# Mutating a minibinder against an actinomycete membrane antigen

The target is the 34 kDa membrane antigen from Actinomycetes, possibly one domain of it: MSISLKKFGLTLAALALLGGMTACGGSTTNEKTSASPAASSALSSTEPTGGNDAGFREGDLGDEVFVGPLVVAGKFFQPVPMTGGGLDVANSSMHVEADIAAIENNGYGWGAGDFVPGLTVDYKFTGEDGSVAAEGQLMPMNASDGPHYGLNVPKLPAGVYKVEFTIHAPEGWMLHTDPETGVEKHEFWTEPLVATFEGFQWDPETTPWW

The starting binder has 68 residues: MRYLRMIAEYYGLSERERAAFRRQLKKFLRRNGLKFEDNDESVFRFMREYEDLAEKFMAFARRVFGLR

Folding the sequences together gives this model.
């Protein structure tokens, strides 16, 4: 195992150049809404153009949340067209995603880091005054980076929101219980697991996709 | 050297776990505006060229994969 330095195998990056200098690290991550402040964005930024090399910008709702057997990453980006309906781009503020994966030793036999299928995932955006600004049920879907739970969210005014994903156990999913092939847990969770992203700063005026 | 340690941690994963790691990394890099090809060389390049960001991802990965 001597990877100790096949430096030669590692080309380039050097060339990746770009102005990654200050960038990304910061500017777009972190914080709760990585998209916000700022810090960071190791690679952003000074790159003058249009804002996004990938065609649109993605942000975080906050740091990943570990809840029970799961880890949940919340992200958002420009509204997108999808099969099956959903709110159209023109009437949407963002596309919100919950990337839900299993952790090591989850007790259910899911592989660590793997997408967890079959969940019912509700979402809710709550404003600082406690009012519900948007809510609904995320749908399982595929994007070019893999499967996730997501949906286009209605227009929201600029503000600070709490975003919650409420995650119900898989219905109809069976577990082996025998001593040879069984998994550690023999029942799924009964109270929903809630992943909460506090203090999400939404500012449509500074988001480059509008 | 931080990136050598991160490489060693990555190779401590099983083959299936490395594939899951790369899928998670692809999602992480997309949120940071970086492109990623799903292969080991891209992992090494990321760890070498973006050590601070890579440490942030590794903090997540250590919890997900149960690394030391």
């Amino acid at each position: 195992m001597s990877i100790s330095l096949k430096k030669f195998g590692l080309t380039l990056a050097a060339l990746a150049l770009l102005g990654g200098m200050t960038a990304c690290g910061g500017s777009t991550t972190n914080e709760k809404t990585s998209a916000s402040p700022a810090a960071s964005s190791a690679l952003s930024s000074t790159e003058p153009t249009g804002g996004n090399d990938a065609g649109f910008r993605e942000g975080d709702l906050g740091d990943e949340v570990f809840v029970g057997p799961l880890v949940v990453a919340g992200k958002f980006f420009q509204p997108v067209p999808m099969t099956g309906g959903g709110l159209d781009v023109a009437n949407s503020s963002m596309h919100v995603e919950a990337d839900i994966a299993a952790i090591e030793n989850n007790g259910y036999g899911w592989g660590a880091g793997d997408f967890v299928p079959g969940l019912t995932v509700d979402y809710k955006f709550t404003g600082e005054d406690g009012s519900v600004a948007a809510e609904g049920q995320l749908m399982p879907m595929n994007a070019s980076d893999g499967p996730h739970y997501g949906l286009n969210v209605p227009k929201l005014p600029a503000g600070v929101y709490k975003v919650e994903f409420t995650i119900h156990a898989p219905e109809g999913w069976m577990l082996h219980t025998d001593p040879e092939t069984g998994v550690e847990k023999h029942e799924f969770w009964t109270e929903p697991l809630v992943a909460t992203f506090e203090g999400f700063q939404w500012d449509p005026e500074t988001t480059p996709w509008w | 050297m931080r990136y050598l340690r991160m490489i060693a941690e990555y190779y401590g994963l099983s083959e299936r776990e490395r594939a899951a790691f790369r899928r998670q990394l692809k999602k992480f890099l997309r949120r940071n505006g970086l492109k990623f090809e799903d292969n080991d060389e891209s992992v090494f390049r990321f760890m070498r060229e973006y050590e601070d960001l890579a440490e942030k991802f590794m903090a997540f990965a250590r919890r997900v994969f149960g690394l030391r």

The site combines strands bearing target F66 and V71 with loops that contain L43, the G111–D114 segment and the acidic E58, D60, E64 and D145. Binder helix 2 faces the acidic residues with arginines and lysines, while helix 4 rests on target F66, V71, A112 and G113.

All structures and binding outcomes here are computed, not measured. Each variant is compared with the reference, the best design up to that point.

## 1. K27L/F36L

K27L/F36L seems to enhance predicted affinity. In helix 2, binder K27 forms a salt bridge with target D99 and touches D145, whereas leucine simply rests against D99. In the binder loop, F36 has no steady partner, but L36 packs against target A42 and L43. The binder also shifts, bringing its L29 onto target L43 and its G33 backbone into hydrogen bonding with target T46. Better loop packing may outweigh the lost salt bridge. Both mutations carry forward.

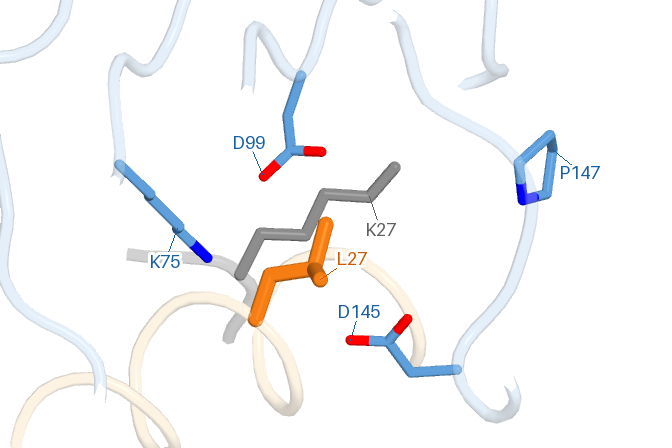
K27L near target K75, D99, D145 and P147, with the old side chain gray, the new one orange and target residues blue. In every panel, a dashed line is a polar contact in that particular model; the discussion ignores those that don't recur across predictions.

## 2. Y3W/I7L/E17R

When Y3W/I7L/E17R is introduced into the reference, predicted binding improves. In helix 1, binder W3 and L7 reach target L18 and L15, where their predecessors make no steady contact. In helix 2, E17 sits near the like-charged target E104. Arginine instead lies along target G111 and A112, hydrogen bonds to the A112 backbone and pairs with D114, which binder R16 releases. Both charge matching and hydrophobic packing plausibly help, and all three mutations enter the reference.

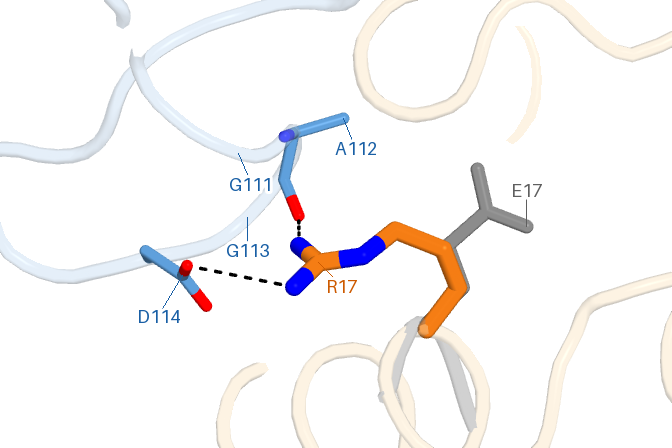
E17R beside target G111–D114, with the old binder laid onto the new pose.

## 3. L7I/E41R

Next to the reference, the L7I/E41R variant is predicted to bind worse. Restoring isoleucine at binder position 7 removes the contact with target L15, perhaps because a side chain branched near the backbone reaches it less easily. Position 41, in helix 3, has no steady partner with either charge. Binder L36 also slips off target A42. The reference stands.

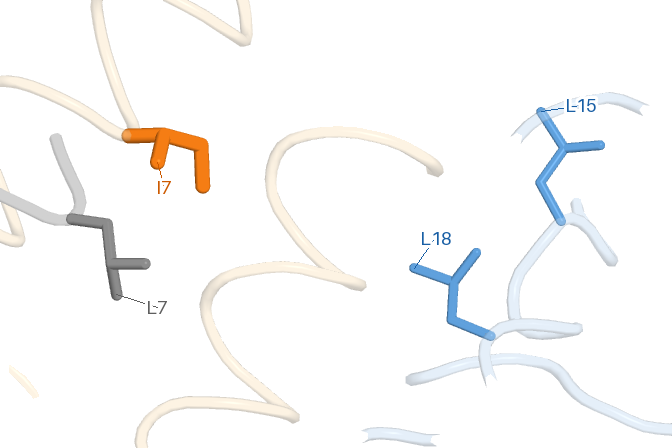
L7I near target L15 and L18.

## 4. L36F/E41L

L36F/E41L seems to diminish predicted affinity sharply. Returning phenylalanine to the binder loop forfeits the packing on target A42 and L43, and L41 finds no steady partner. As the pose moves, binder R17 leaves target G111 and A112 and pairs with E104. The loop appears to accommodate leucine better than an aromatic ring, though E41L may share the blame.

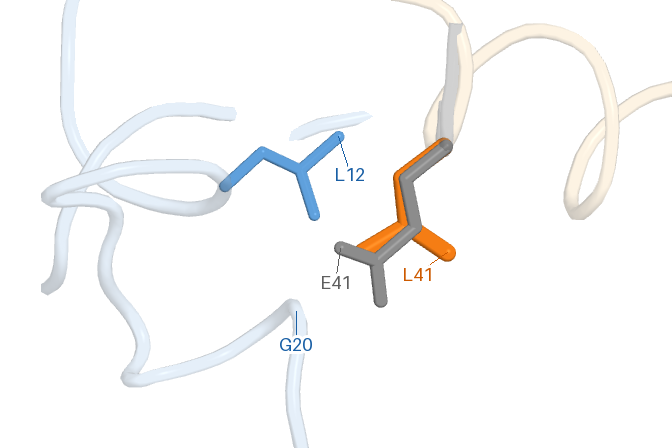
E41L with target L12 and G20, the old binder laid onto the new pose.

## 5. R17V/L27S

When R17V/L27S is introduced, modelled binding declines steeply. Valine is short and uncharged, and it keeps none of binder R17's interactions with target G111, A112 and D114. Binder S27 trades packing on target D99 for a hydrogen bond to K75. Binder R23 picks up target D114, apparently without making up for these losses.

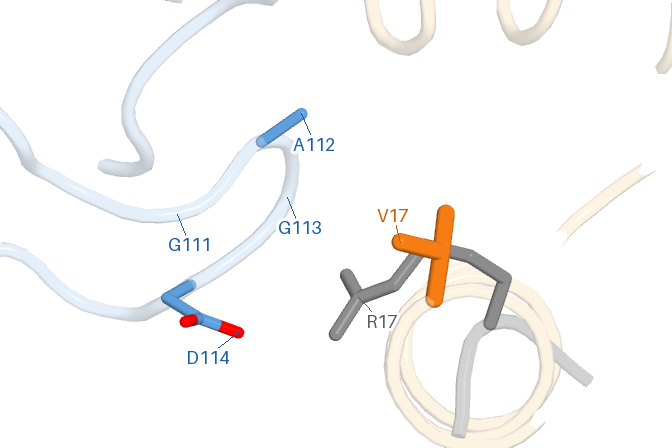
R17V beside target G111–D114.

## 6. Y11G/A20L

The Y11G/A20L variant is predicted to bind far worse than the reference. No reliable pose emerges, so only the old contacts offer clues. Binder Y11 lies on target T11 and A14, packing that glycine cannot supply. Binder A20 sits against target G113, where leucine may be too large.

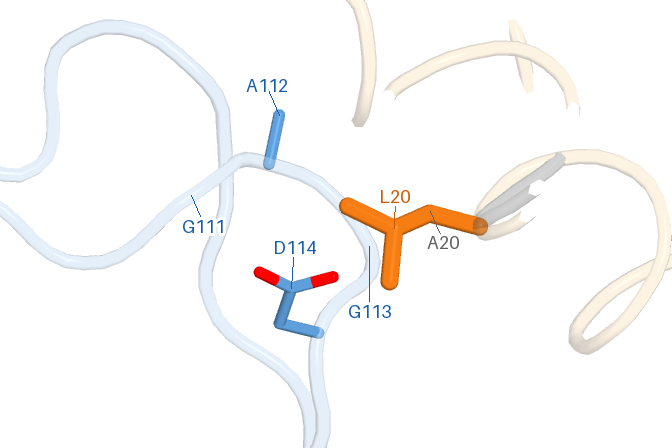
A20L near target G111–D114, with the variant laid onto the earlier design's pose.

## 7. R30F/E49F/V64S

R30F/E49F/V64S seems to weaken predicted affinity greatly, and the binder cannot be placed with confidence. In the reference, binder R30 pairs with target E58 and D145, binder E49 hydrogen bonds to the target A42 backbone, and binder V64 packs against target F66. Phenylalanine can make neither polar interaction, and serine offers little nonpolar surface. Any of these changes could be responsible.

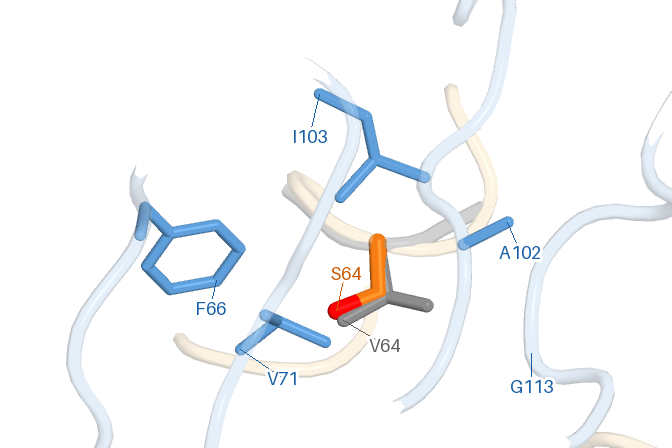
V64S among target F66, V71, A102, I103 and G113, with the variant laid onto the earlier design's pose.

## 8. R17L/Q24R/V64I

With R17L/Q24R/V64I in the reference, predicted binding falls markedly. Binder L17 only grazes target A112 and cannot pair with D114. Binder position 24 exchanges a hydrogen bond to the target G113 backbone for a salt bridge with target E64. Binder I64 keeps valine's contacts and adds target V71, while binder A20 lifts off G113. A weakened hold on the target's G111–D114 loop is a likely cause.

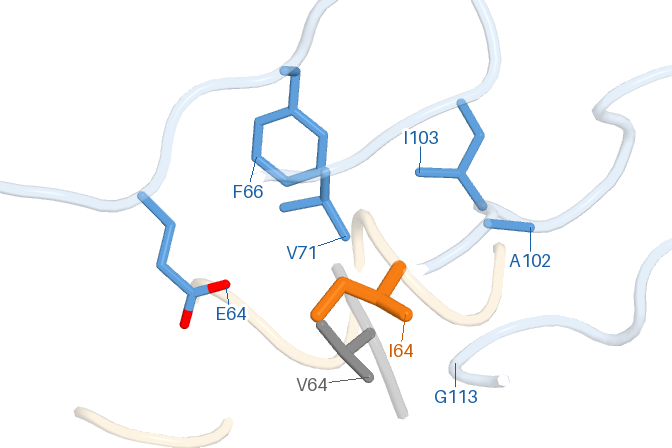
V64I among target E64, F66, V71, I103 and G113.

## 9. L4N/F65A

Next to the reference, L4N/F65A is expected to bind much worse. Its pose is too uncertain to interpret. Binder L4 normally packs on target L18, and binder F65, in helix 4, covers target A112 and G113. A polar asparagine and a small alanine would each remove hydrophobic contact, which may leave the binder poorly anchored.

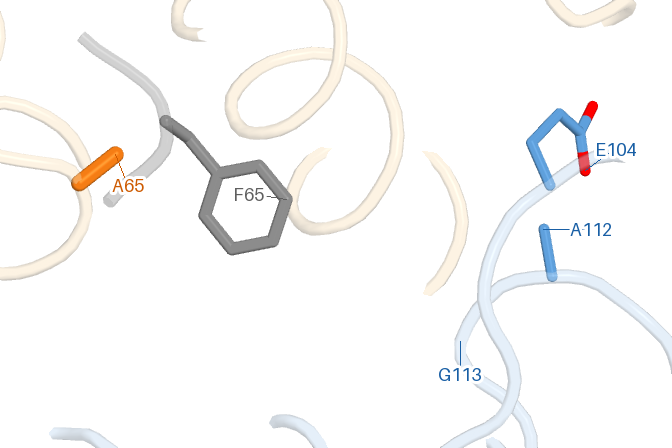
F65A near target E104, A112 and G113.

## 10. R45T/V64M

R45T/V64M seems to diminish predicted affinity. In helix 3, threonine loses binder R45's hydrogen bond to the target S40 backbone, though it touches target A39 and A42. Binder M64 keeps its backbone bond with target E104 but leaves F66 for V71 and G113. Binder R17 also moves from target D114 to E104. The longer methionine may seat helix 4 differently, although its effect is not isolated.

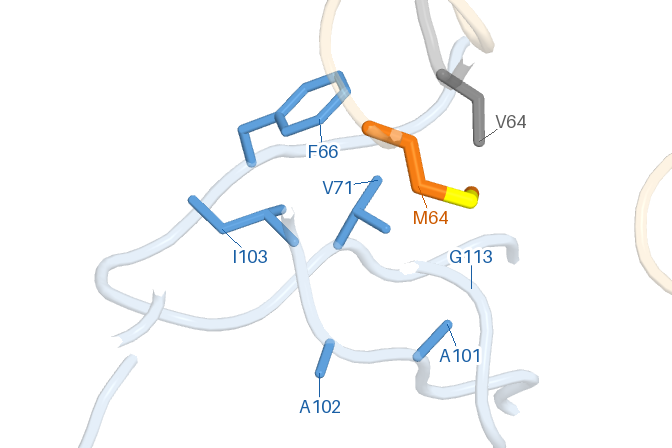
V64M among target F66, V71, I103 and G113.

## 11. K35R/Y50F

When K35R/Y50F is introduced, computed binding declines. Binder R35 preserves lysine's backbone bond with target S44 and its contact with T46, but no longer packs against S44. Binder F50 still touches target L43 but lacks the hydroxyl that bonds to target S41. Binder R17 also leaves target G111 and A112, so even conservative mutations can accompany distant rearrangements.

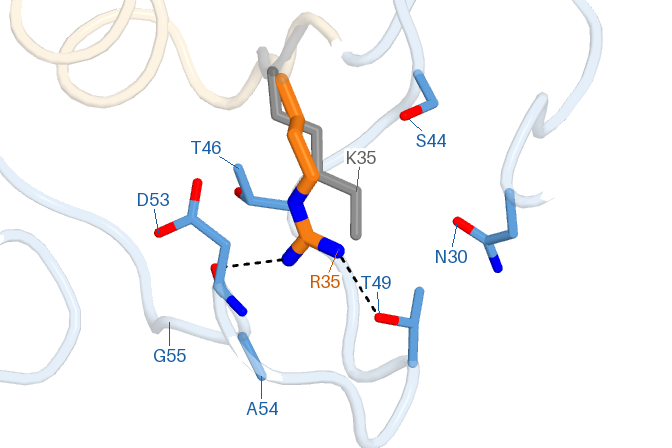
K35R near target S44 and T46, with the old binder laid onto the new pose.

## 12. F28K/R30H

Compared with the reference, F28K/R30H is predicted to bind far worse. Binder F28 has no steady target contact, and lysine there gains a salt bridge with target E64. Binder H30, shorter and mostly neutral, touches target F56 and D145 but loses arginine's salt bridges to E58 and D145. Binder R17 lets go of target D114 too. Losing these pairings may explain the drop, and F28 may also support the binder's own fold.

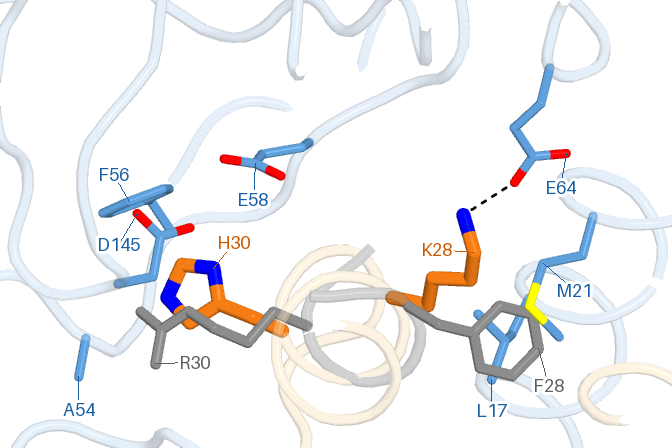
R30H and F28K near target F56, E58, E64 and D145, with the old binder laid onto the new pose.

## 13. Y11L/L27R/L36Y

Y11L/L27R/L36Y seems to reduce predicted affinity substantially. Binder R27 gains a salt bridge with target D99 and hydrogen bonds to the D145 and P147 backbones, but sits close to the positive K75. Meanwhile, binder L11 loses target T11 and A14, and binder Y36 loses A42 and L43, just as phenylalanine does. The new polar contacts apparently fail to offset the lost packing.

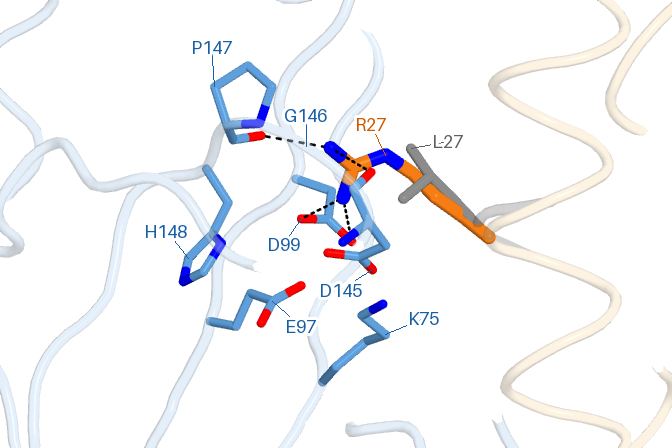
L27R among target K75, D99, D145 and P147, with the old binder laid onto the new pose.

## 14. L4N/R63E

When L4N/R63E enters the reference, predicted binding weakens. Binder N4 loses leucine's contact with target L18. Binder E63 touches target F66 as arginine does, but brings negative charge toward an acidic site. Binder R17 again leaves target G111 and A112. The decline is milder than with L4N/F65A, suggesting that F65A contributes to that larger loss.

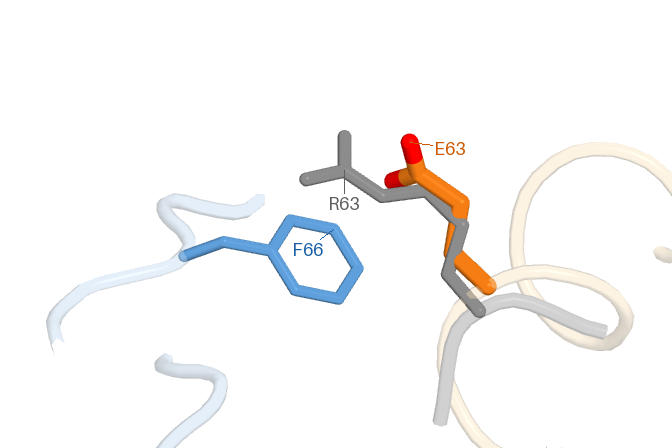
R63E beside target F66.

## 15. R23W/Q24W

Next to the reference, the R23W/Q24W variant is predicted to bind better. Binder W24 retains glutamine's hydrogen bond to the target G113 backbone and also packs on V71, A73, A101 and G113. Binder W23 keeps a bond to the target D145 backbone, gives up the one to P147 and settles on D99, which binder L27 vacates. Tryptophan probably suits this surface because it combines a broad ring with a hydrogen-bond donor. The pair becomes part of the reference.

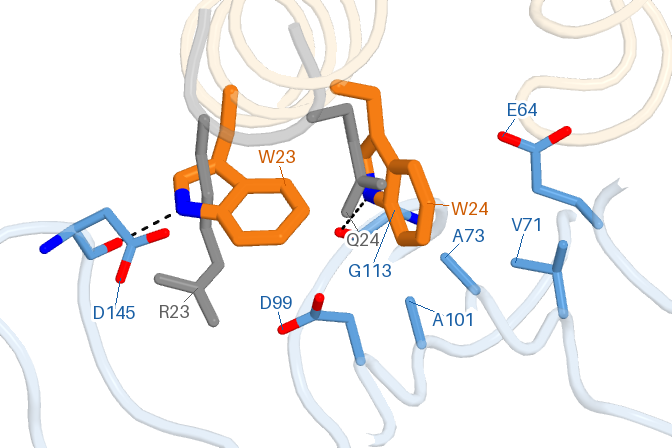
Q24W and R23W among target V71, A73, D99, A101, G113 and D145.

## 16. W23R/V64L

W23R/V64L seems to lower predicted affinity. The restored binder R23 pairs with target D114 but gives up tryptophan's contacts with D99 and D145. Binder L64 maintains the backbone bond with target E104, yet moves from F66 and V71 to I103 and G113, while binder F65 loses G113. Either mutation could account for the decline.

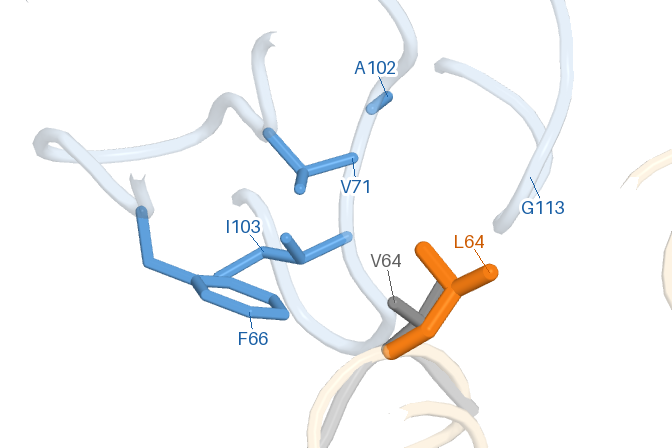
V64L among target F66, V71, I103 and G113, with the old binder laid onto the new pose.

## 17. R17E/L34N

When R17E/L34N is introduced, predicted binding drops sharply. No dependable pose is found. Glutamate at binder position 17 would put negative charge where arginine pairs with target D114. Binder L34 only brushes target L43, S44 and T46, so the charge reversal is the more obvious suspect, though asparagine could also disturb the binder loop.

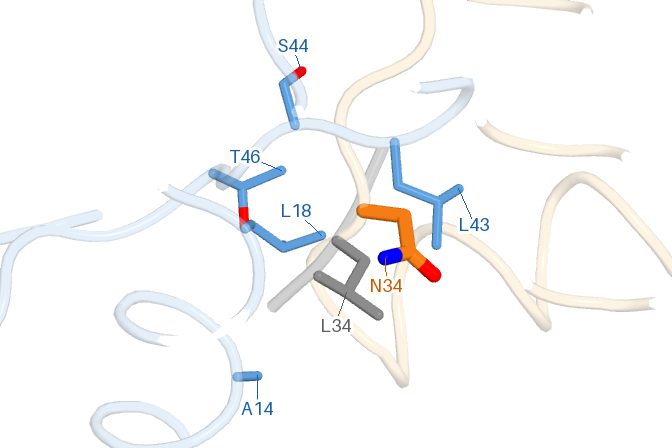
L34N near target L43, S44 and T46, with the variant laid onto the earlier design's pose.

## 18. L27S/E49S

Next to the reference, L27S/E49S is predicted to bind about equally well. Binder L27 now rests against target K75, and serine substitutes a hydrogen bond to it. Binder S49 loses glutamate's bond to the target A42 backbone. The contacts do not explain why this and other losses, including binder W24 on target V71, are tolerated. The result hints that R17V drives the loss in variant 5, although the backgrounds differ. The reference is retained.

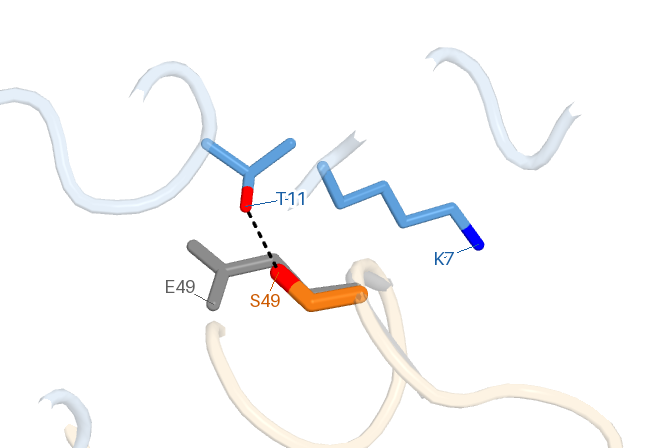
E49S with target K7 and T11, the old binder laid onto the new pose.

## The final design

Variant 15 is the best overall, carrying Y3W/I7L/E17R/R23W/Q24W/K27L/F36L: MRWLRMLAEYYGLSERRRAAFRWWLKLFLRRNGLKLEDNDESVFRFMREYEDLAEKFMAFARRVFGLR

It is predicted to bind far better than the starting design, with a confidently modelled interface. The helix 1 contacts with target L15 and L18 are not among its steady interactions, so their contribution is uncertain.

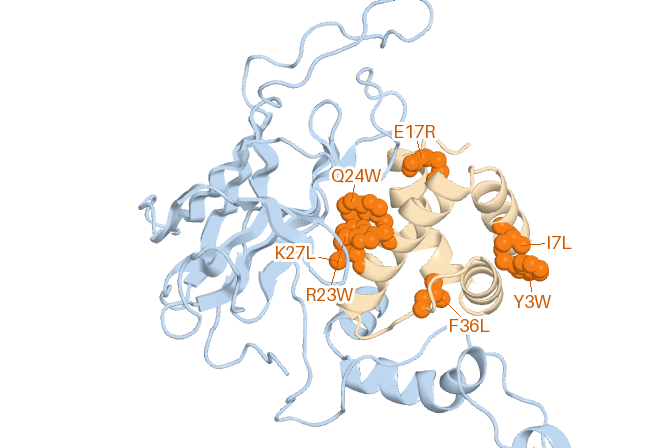
The final complex, with the target pale blue, the binder pale orange and side chains that differ from the start as orange spheres.

## What this target asks of a binder

Because mutations are tested in groups, individual preferences remain inferences. The predictions favor a helix 2 that combines positive charge with aromatic packing. Arginine suits binder position 17, facing target A112 and D114, and position 30, facing target E58 and D145, while binder R31 pairs with target E64. Tryptophans suit binder positions 23 and 24, the latter covering target V71, A73 and A101. Position 20 probably needs to stay small against target G113. Position 27 appears more tolerant, accepting leucine or serine in the final background.

On either side, the models favor leucine at binder position 36, against target A42 and L43, and retention of binder V64 and F65, against target F66, V71, A112 and G113. They disfavor variants that remove the arginine at 17 or 30, place an aromatic ring at 36, replace the valine at 64, or strip hydrophobic side chains from 4, 11 or 65. A new salt bridge is no guarantee of better predicted binding when established contacts are lost elsewhere.